User: The target is a tetratricopeptide repeat-containing protein from Bradyrhizobium yuanmingense.

Target sequence: MLSPRDPFNYNAMLGLALAYHNAGKHADAAEWADKAVRAFPPFFFVGLGQAILCYVGAGRMDDARRLMTECLRQAPQWSRSTAVPPPWVSSPQLGAELMEAFVKAGLPD

Starting antibody Fv, numbered sequentially along each chain: VH: QVQLQQSGAELARPGASVKLSCKASGYTSKNQFINWVKQRTGQGLEWIGEILVYTGEAYYNEKFKGKATLTADKSSSTAYMQLSSLTSEDSAVYFCTRLDPVGGGGPGAFVYWGQGTLVTVSA VL: QAVVTQESALTTSPGETVTLTCRSSTGAITENYFVNWVQEKPDHLFTGLIGGTSNRIPGVPARFSGSLIGDKAALTITGAQTEDEAIYFCALGFILSWVFGGGTKLTVL

Expert: Every structure and outcome here comes from a prediction model, and no binding has been measured.

User: The first trial combines heavy N31Y, Y59N and P107W with light L96M. Heavy Asn31 hydrogen-bonds to the backbone of target Pro76, heavy Tyr59 to target Thr69, and heavy Pro107 grazes target Gln74. Light Leu96 lies against target Arg66, Thr69 and Glu70. What does this do to the strength of the complex?

Expert: It is predicted to weaken it. The variant cannot be placed reliably, and no single change can be blamed. The starting design remains the parent, meaning the best design so far.

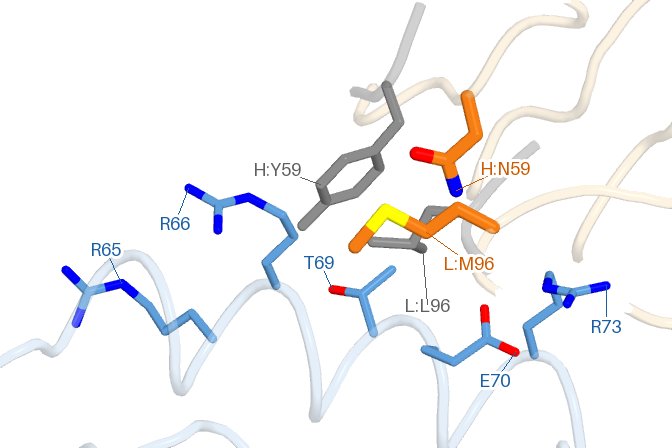
Light L96M and heavy Y59N near target Arg66, Thr69 and Glu70, with old side chains gray, new ones orange and target residues blue. In every panel, a dashed line is a polar contact in that particular model; only those that persist from model to model count as bonds in the text.

User: Next is heavy P107Q alone, in CDR-H3, where the proline just brushes target Gln74. Tell me whether it affects binding.

Expert: It doesn't appear to in the prediction. Glutamine only skims target Gln74 and Pro76, probably too lightly to matter. The parent stays.

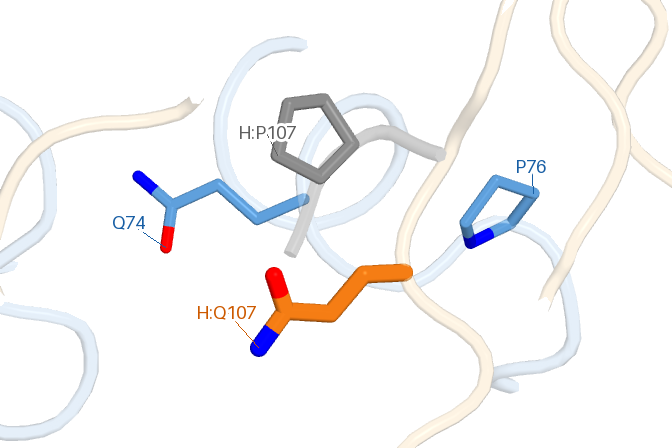
Heavy P107Q with target Gln74 and Pro76.

User: Heavy Glu50, in CDR-H2, forms a salt bridge with target Arg73. Tell me if E50Q compromises binding.

Expert: Yes, predicted binding is compromised, and no dependable pose emerges, so the parent keeps Glu50. Glutamine has nearly the same shape but no charge, which suggests that the arginine needs a negative partner.

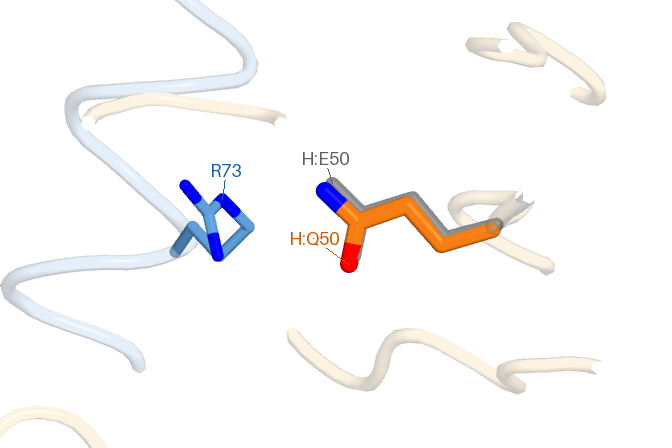
Heavy E50Q on the parent's pose, beside target Arg73.

User: Light Ser97, in CDR-L3, makes only glancing contact with target Arg73. Is S97D a downgrade from the parent?

Expert: Yes, a predicted downgrade, with no settled pose, and it is dropped. The contacts don't explain why, but an acid near Arg73 is evidently not enough in itself.

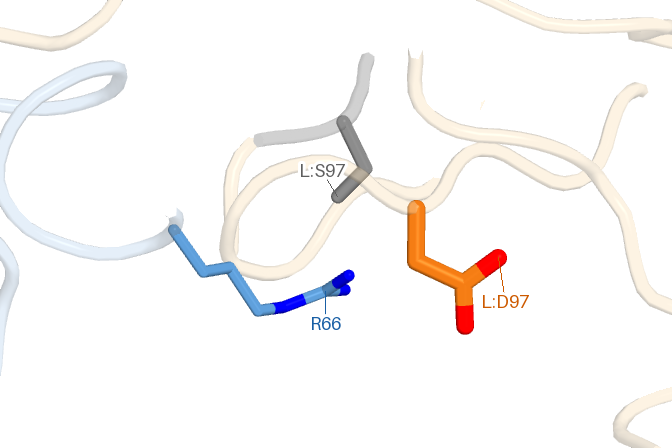
Light S97D with target Arg66.

User: Light Leu96 rests on target Arg66, Thr69 and Glu70, and its backbone hydrogen-bonds to Glu70. Does L96R lose or gain affinity?

Expert: It loses predicted affinity, and its placement is uncertain. Arginine could in principle pair with target Glu70, but it likely fits this helix surface less well than a compact nonpolar side chain, and target Arg66 may repel it. Leu96 stays.

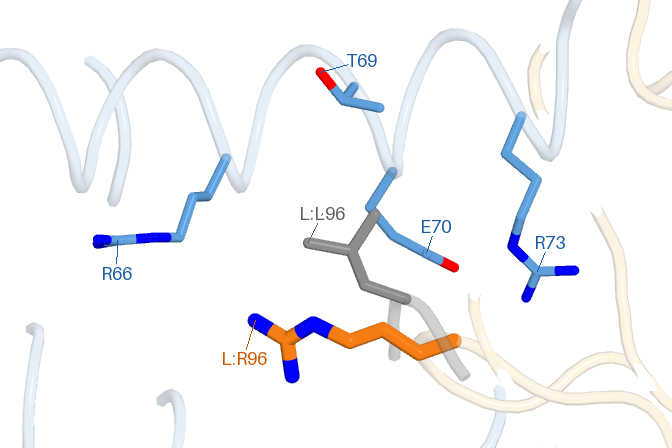
Light L96R with target Arg66, Thr69, Glu70 and Arg73.

User: Heavy E50L replaces the salt-bridge partner of target Arg73, and heavy G108S replaces a glycine that grazes the same arginine. What does the pair do to the complex?

Expert: It weakens the modelled complex, leaving no trustworthy pose, and is discarded. Losing the charge would be consistent with E50Q, though the serine may contribute too.

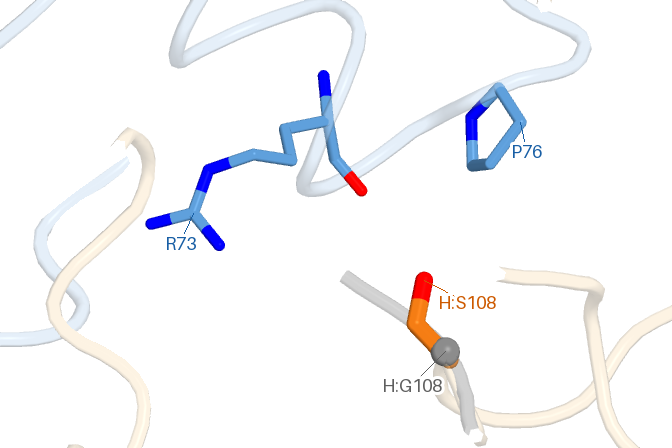
Heavy G108S on the parent's pose, near target Arg73 and Pro76.

User: Now heavy Y54R and P101L. Tyr54, in CDR-H2, has no consistent contact, while Pro101, in CDR-H3, sits against target Pro76. Do they affect binding?

Expert: They seem to: predicted binding improves, and this variant becomes the parent. Heavy Arg54 reaches target Pro108, and heavy Leu101 keeps the contact with Pro76. The long arginine may extend the interface toward the target's acidic C-terminus, but neither change is tested alone.

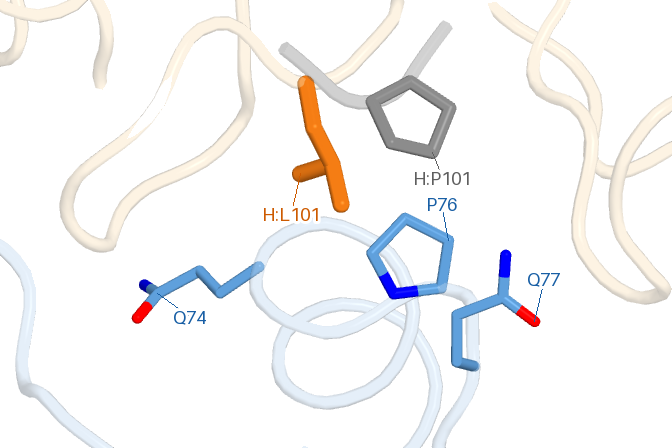
Heavy P101L with target Gln74, Pro76 and Gln77.

User: In CDR-H1, heavy Asn31 touches target Leu72 and bonds to the Pro76 backbone, while heavy Phe33 covers target Thr69, Leu72 and Arg73. Do N31T and F33G together compromise binding?

Expert: Yes, in the model they do, so neither is kept. Both positions lose steady contact. Heavy Lys30 also loses its hydrogen bond to target Asp109, and heavy Arg54 leaves Pro108, although light Ile95 picks up target Leu67. Removing a broad ring and shortening a polar side chain together probably loosens the heavy chain's hold.

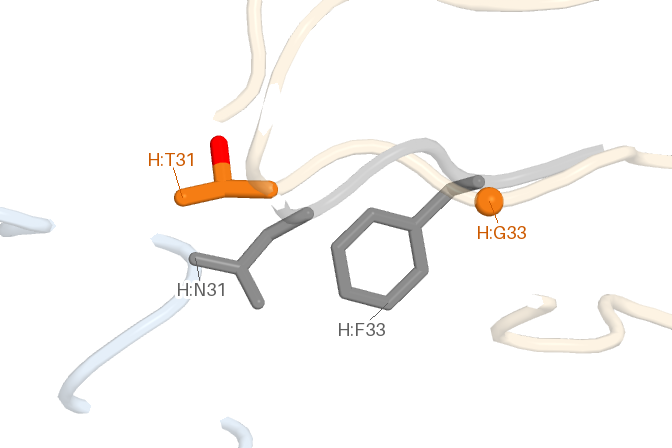
Heavy N31T and F33G, with the parent laid onto the variant's pose.

User: Light Asn32, in CDR-L1, now only skims target Pro41 and Pro42. Should N32H be considered a downgrade?

Expert: No, a predicted upgrade, and it joins the parent. Histidine packs against target Pro41 and forms a backbone-to-backbone hydrogen bond with target Phe43. Its flat ring plausibly suits this loop of prolines and phenylalanines, drawing the two main chains close enough to pair.

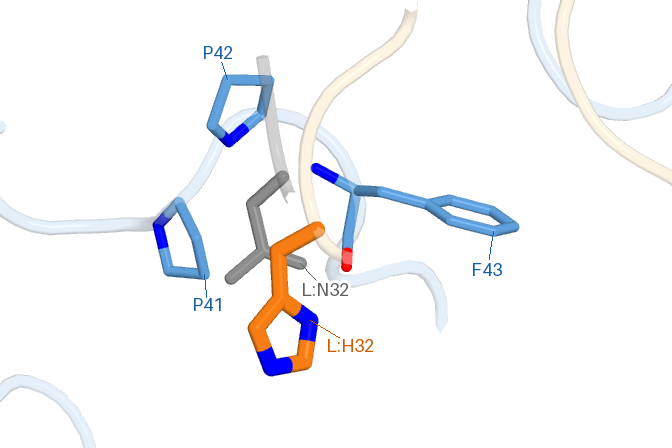
Light N32H with target Pro41, Pro42 and Phe43.

User: Heavy Leu52, in CDR-H2, lightly touches target Thr69 and Leu72. Does L52T lose or gain affinity?

Expert: It loses a great deal of predicted affinity, so Leu52 stays. Threonine grazes only Thr69. Heavy Glu50 gains packing against target Arg73, but heavy Phe33 loses its contact with Thr69 and heavy Tyr59 its hydrogen bond there. Leucine may support these aromatic neighbors, mattering more than its own contacts suggest.

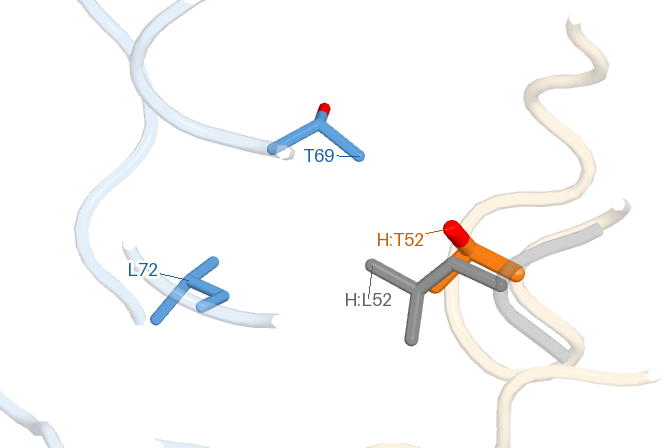
Heavy L52T with target Thr69 and Leu72.

User: This trial combines heavy S29R, R54S, Y59K and L101I. Ser29 has no stable contact, Arg54 meets target Pro108, Tyr59 lies on target Arg66 and Thr69, and Leu101 meets target Pro76. What happens to the strength of the complex?

Expert: It falls sharply in the prediction, with no reliable pose, and the parent is unchanged. Lysine near target Arg66 could be unfavorable, as could losing the reach of heavy Arg54, but the effects cannot be separated.

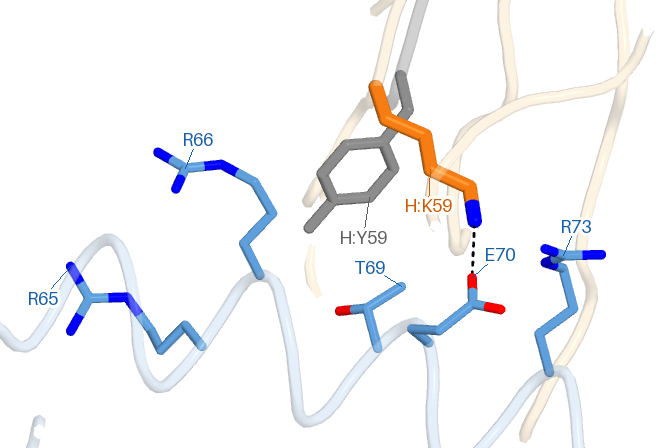
Heavy Y59K with target Arg65, Arg66, Thr69, Glu70 and Arg73.

User: Heavy Glu50 still pairs with target Arg73. Tell me whether E50R affects binding.

Expert: It seems to: predicted binding weakens greatly, and the binder finds no convincing position. Reversing the charge presumably turns attraction to Arg73 into repulsion. The parent keeps its acid.

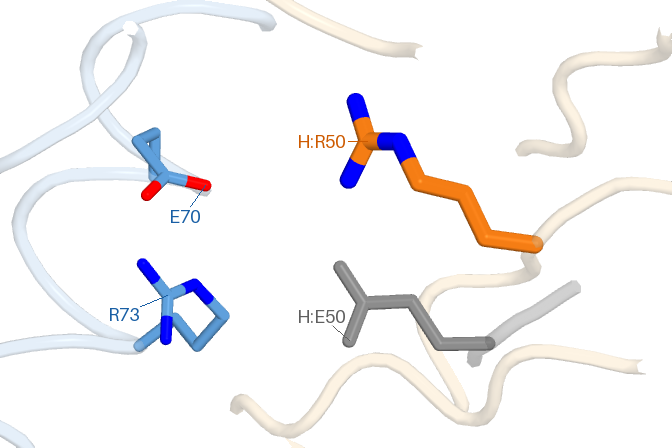
Heavy E50R with target Glu70 and Arg73.

User: Next come heavy R54Y and Y59M with light F34E and L96N. Heavy Arg54 contacts target Pro108, and light Phe34 contacts target Phe43 and Gln74. Heavy Tyr59 and light Leu96 share target Arg66 and Thr69. Is binding compromised?

Expert: Yes, severely in the model, and the set is dropped. No pose is dependable. Making two nonpolar light-chain contacts polar may cost packing, but the heavy changes could matter as much.

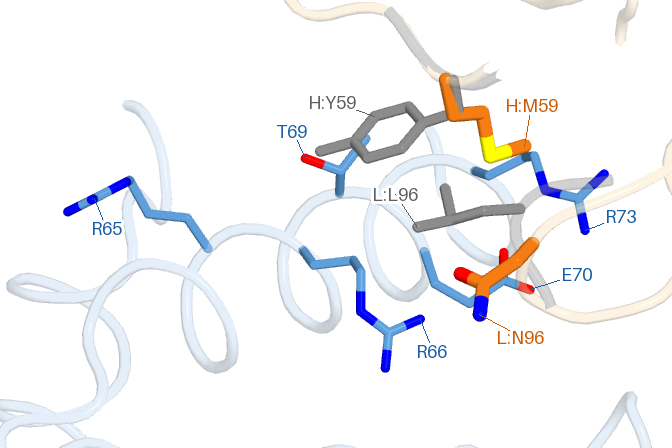
Light L96N and heavy Y59M on the parent's pose, near target Arg66, Thr69 and Glu70.

User: Heavy Gly106, in CDR-H3, brushes target Phe43, Arg73 and Gln74. Is G106F a downgrade?

Expert: Yes, a predicted downgrade, so glycine stays. The ring does pack against target Phe43, Gln74 and Ala75, but heavy Tyr59 loses its hydrogen bond to target Thr69. The bulk may shift the binder or restrict a loop that needs glycine's flexibility.

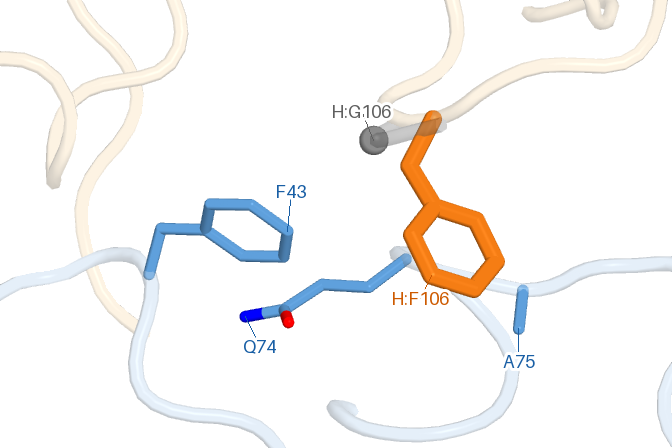
Heavy G106F with target Phe43, Gln74 and Ala75.

User: Heavy Leu101 sits on target Pro76, and the backbone of light Phe94, in CDR-L3, hydrogen-bonds to target Arg73. Does heavy L101M with light F94E lose or gain affinity?

Expert: It loses predicted affinity and is not kept. Methionine touches target Pro76 and Gln77, light Glu94 retains the backbone bond, and heavy Arg54 gains a bond to the backbone of target Gly106. These contacts don't account for the loss, though the glutamate notably makes no salt bridge with Arg73.

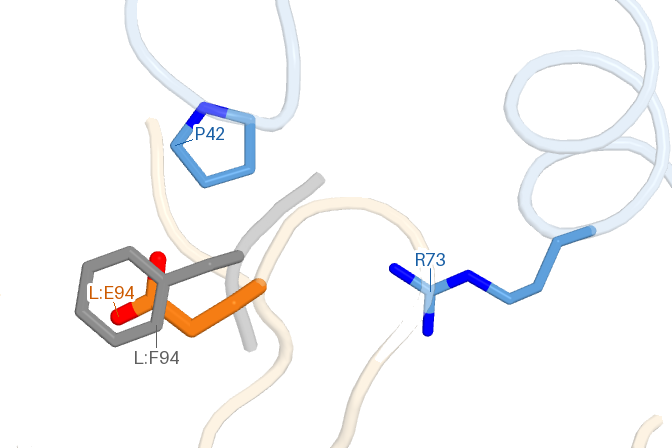
Light F94E with target Pro42 and Arg73.

User: Heavy Asn31 packs against target Pro76 and bonds to its backbone, and light Tyr33, in CDR-L1, rests on target Pro42. What do heavy N31K and light Y33I do to the complex?

Expert: They weaken it greatly in the prediction, leaving its arrangement unclear, so the parent stands. Lysine may be too long for the backbone bond, and isoleucine lacks a flat face for the proline. Either could be responsible.

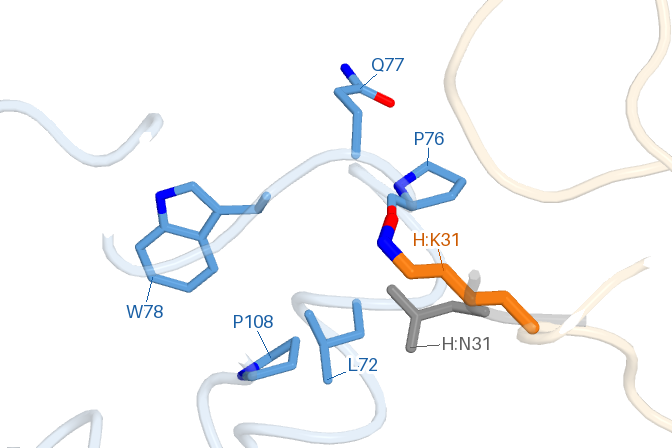
Heavy N31K with target Leu72, Pro76, Gln77, Trp78 and Pro108.

User: Now heavy E50D, L101P and P107I with light F34M. Heavy Glu50 and Pro107 both contact target Arg73, heavy Leu101 meets target Pro76, and light Phe34 lies on target Phe43 and Gln74. Do these changes affect binding?

Expert: They seem to: predicted binding improves, and all are carried forward. Heavy Asp50 keeps the salt bridge, and light Met34 keeps both contacts. The restored heavy Pro101 meets target Gln77, while heavy Ile107 only grazes Gln74 and Pro76.

Elsewhere, heavy Ser29 gains target Pro76, heavy Lys30 gains target Ser79, and heavy Asn31 adds a main-chain bond with Pro76. Heavy Tyr59 loses target Arg66 and its bond to Thr69, and light Ile95 leaves target Glu70. The binder may be settling toward the Pro76 loop, but no single change can take the credit.

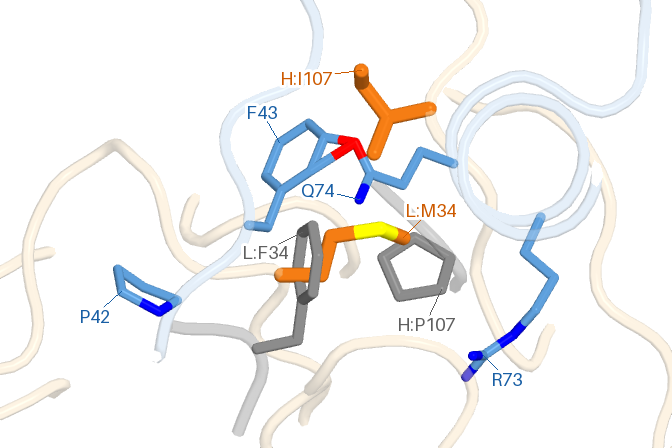
Light F34M and heavy P107I with target Pro42, Phe43, Arg73 and Gln74.

User: Which design is best overall?

Expert: That last variant, which differs from the start by heavy E50D, Y54R and P107I and light N32H and F34M. It is predicted to bind far better than the starting design, with moderate confidence in its interface.

Final sequence: VH: QVQLQQSGAELARPGASVKLSCKASGYTSKNQFINWVKQRTGQGLEWIGDILVRTGEAYYNEKFKGKATLTADKSSSTAYMQLSSLTSEDSAVYFCTRLDPVGGGGIGAFVYWGQGTLVTVSA VL: QAVVTQESALTTSPGETVTLTCRSSTGAITEHYMVNWVQEKPDHLFTGLIGGTSNRIPGVPARFSGSLIGDKAALTITGAQTEDEAIYFCALGFILSWVFGGGTKLTVL

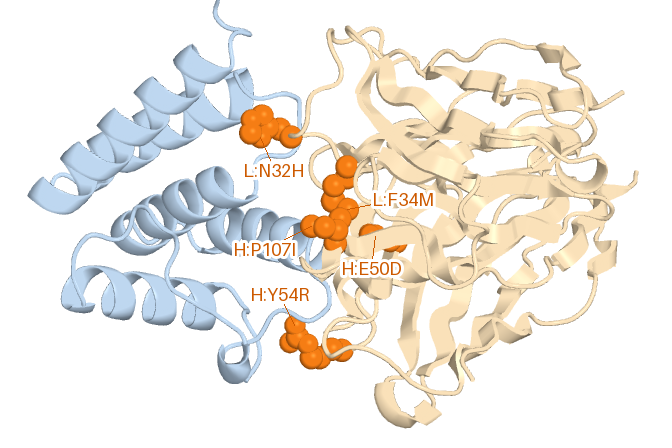
The whole final complex, with the target pale blue, the binder pale orange and side chains that differ from the start as orange spheres.

User: What does this target want from a binder?

Expert: The predictions favor an acid, aspartate or glutamate, at heavy position 50 to pair with target Arg73. Heavy Leu99 and light Trp98 pack around that arginine, and the light backbone at 94 and 97 bonds to it. Along the same target helix, they favor nonpolar or aromatic side chains: heavy Phe33, Leu52 and Tyr59, and light Leu96.

At the target's Pro41 to Phe44 loop, histidine is favored at light 32, alongside Tyr33 and either methionine or phenylalanine at light 34. At the target's Pro76 loop, heavy Asn31 supplies hydrogen bonds to the backbone, and heavy Arg54 reaches on to target Pro108, although the evidence for both comes from combined changes.

The predictions argue against a neutral or positive residue at heavy 50, threonine at heavy 52, a bulky ring at heavy 106, arginine at light 96 and aspartate at light 97. Added contacts or charges do not by themselves bring better predicted binding.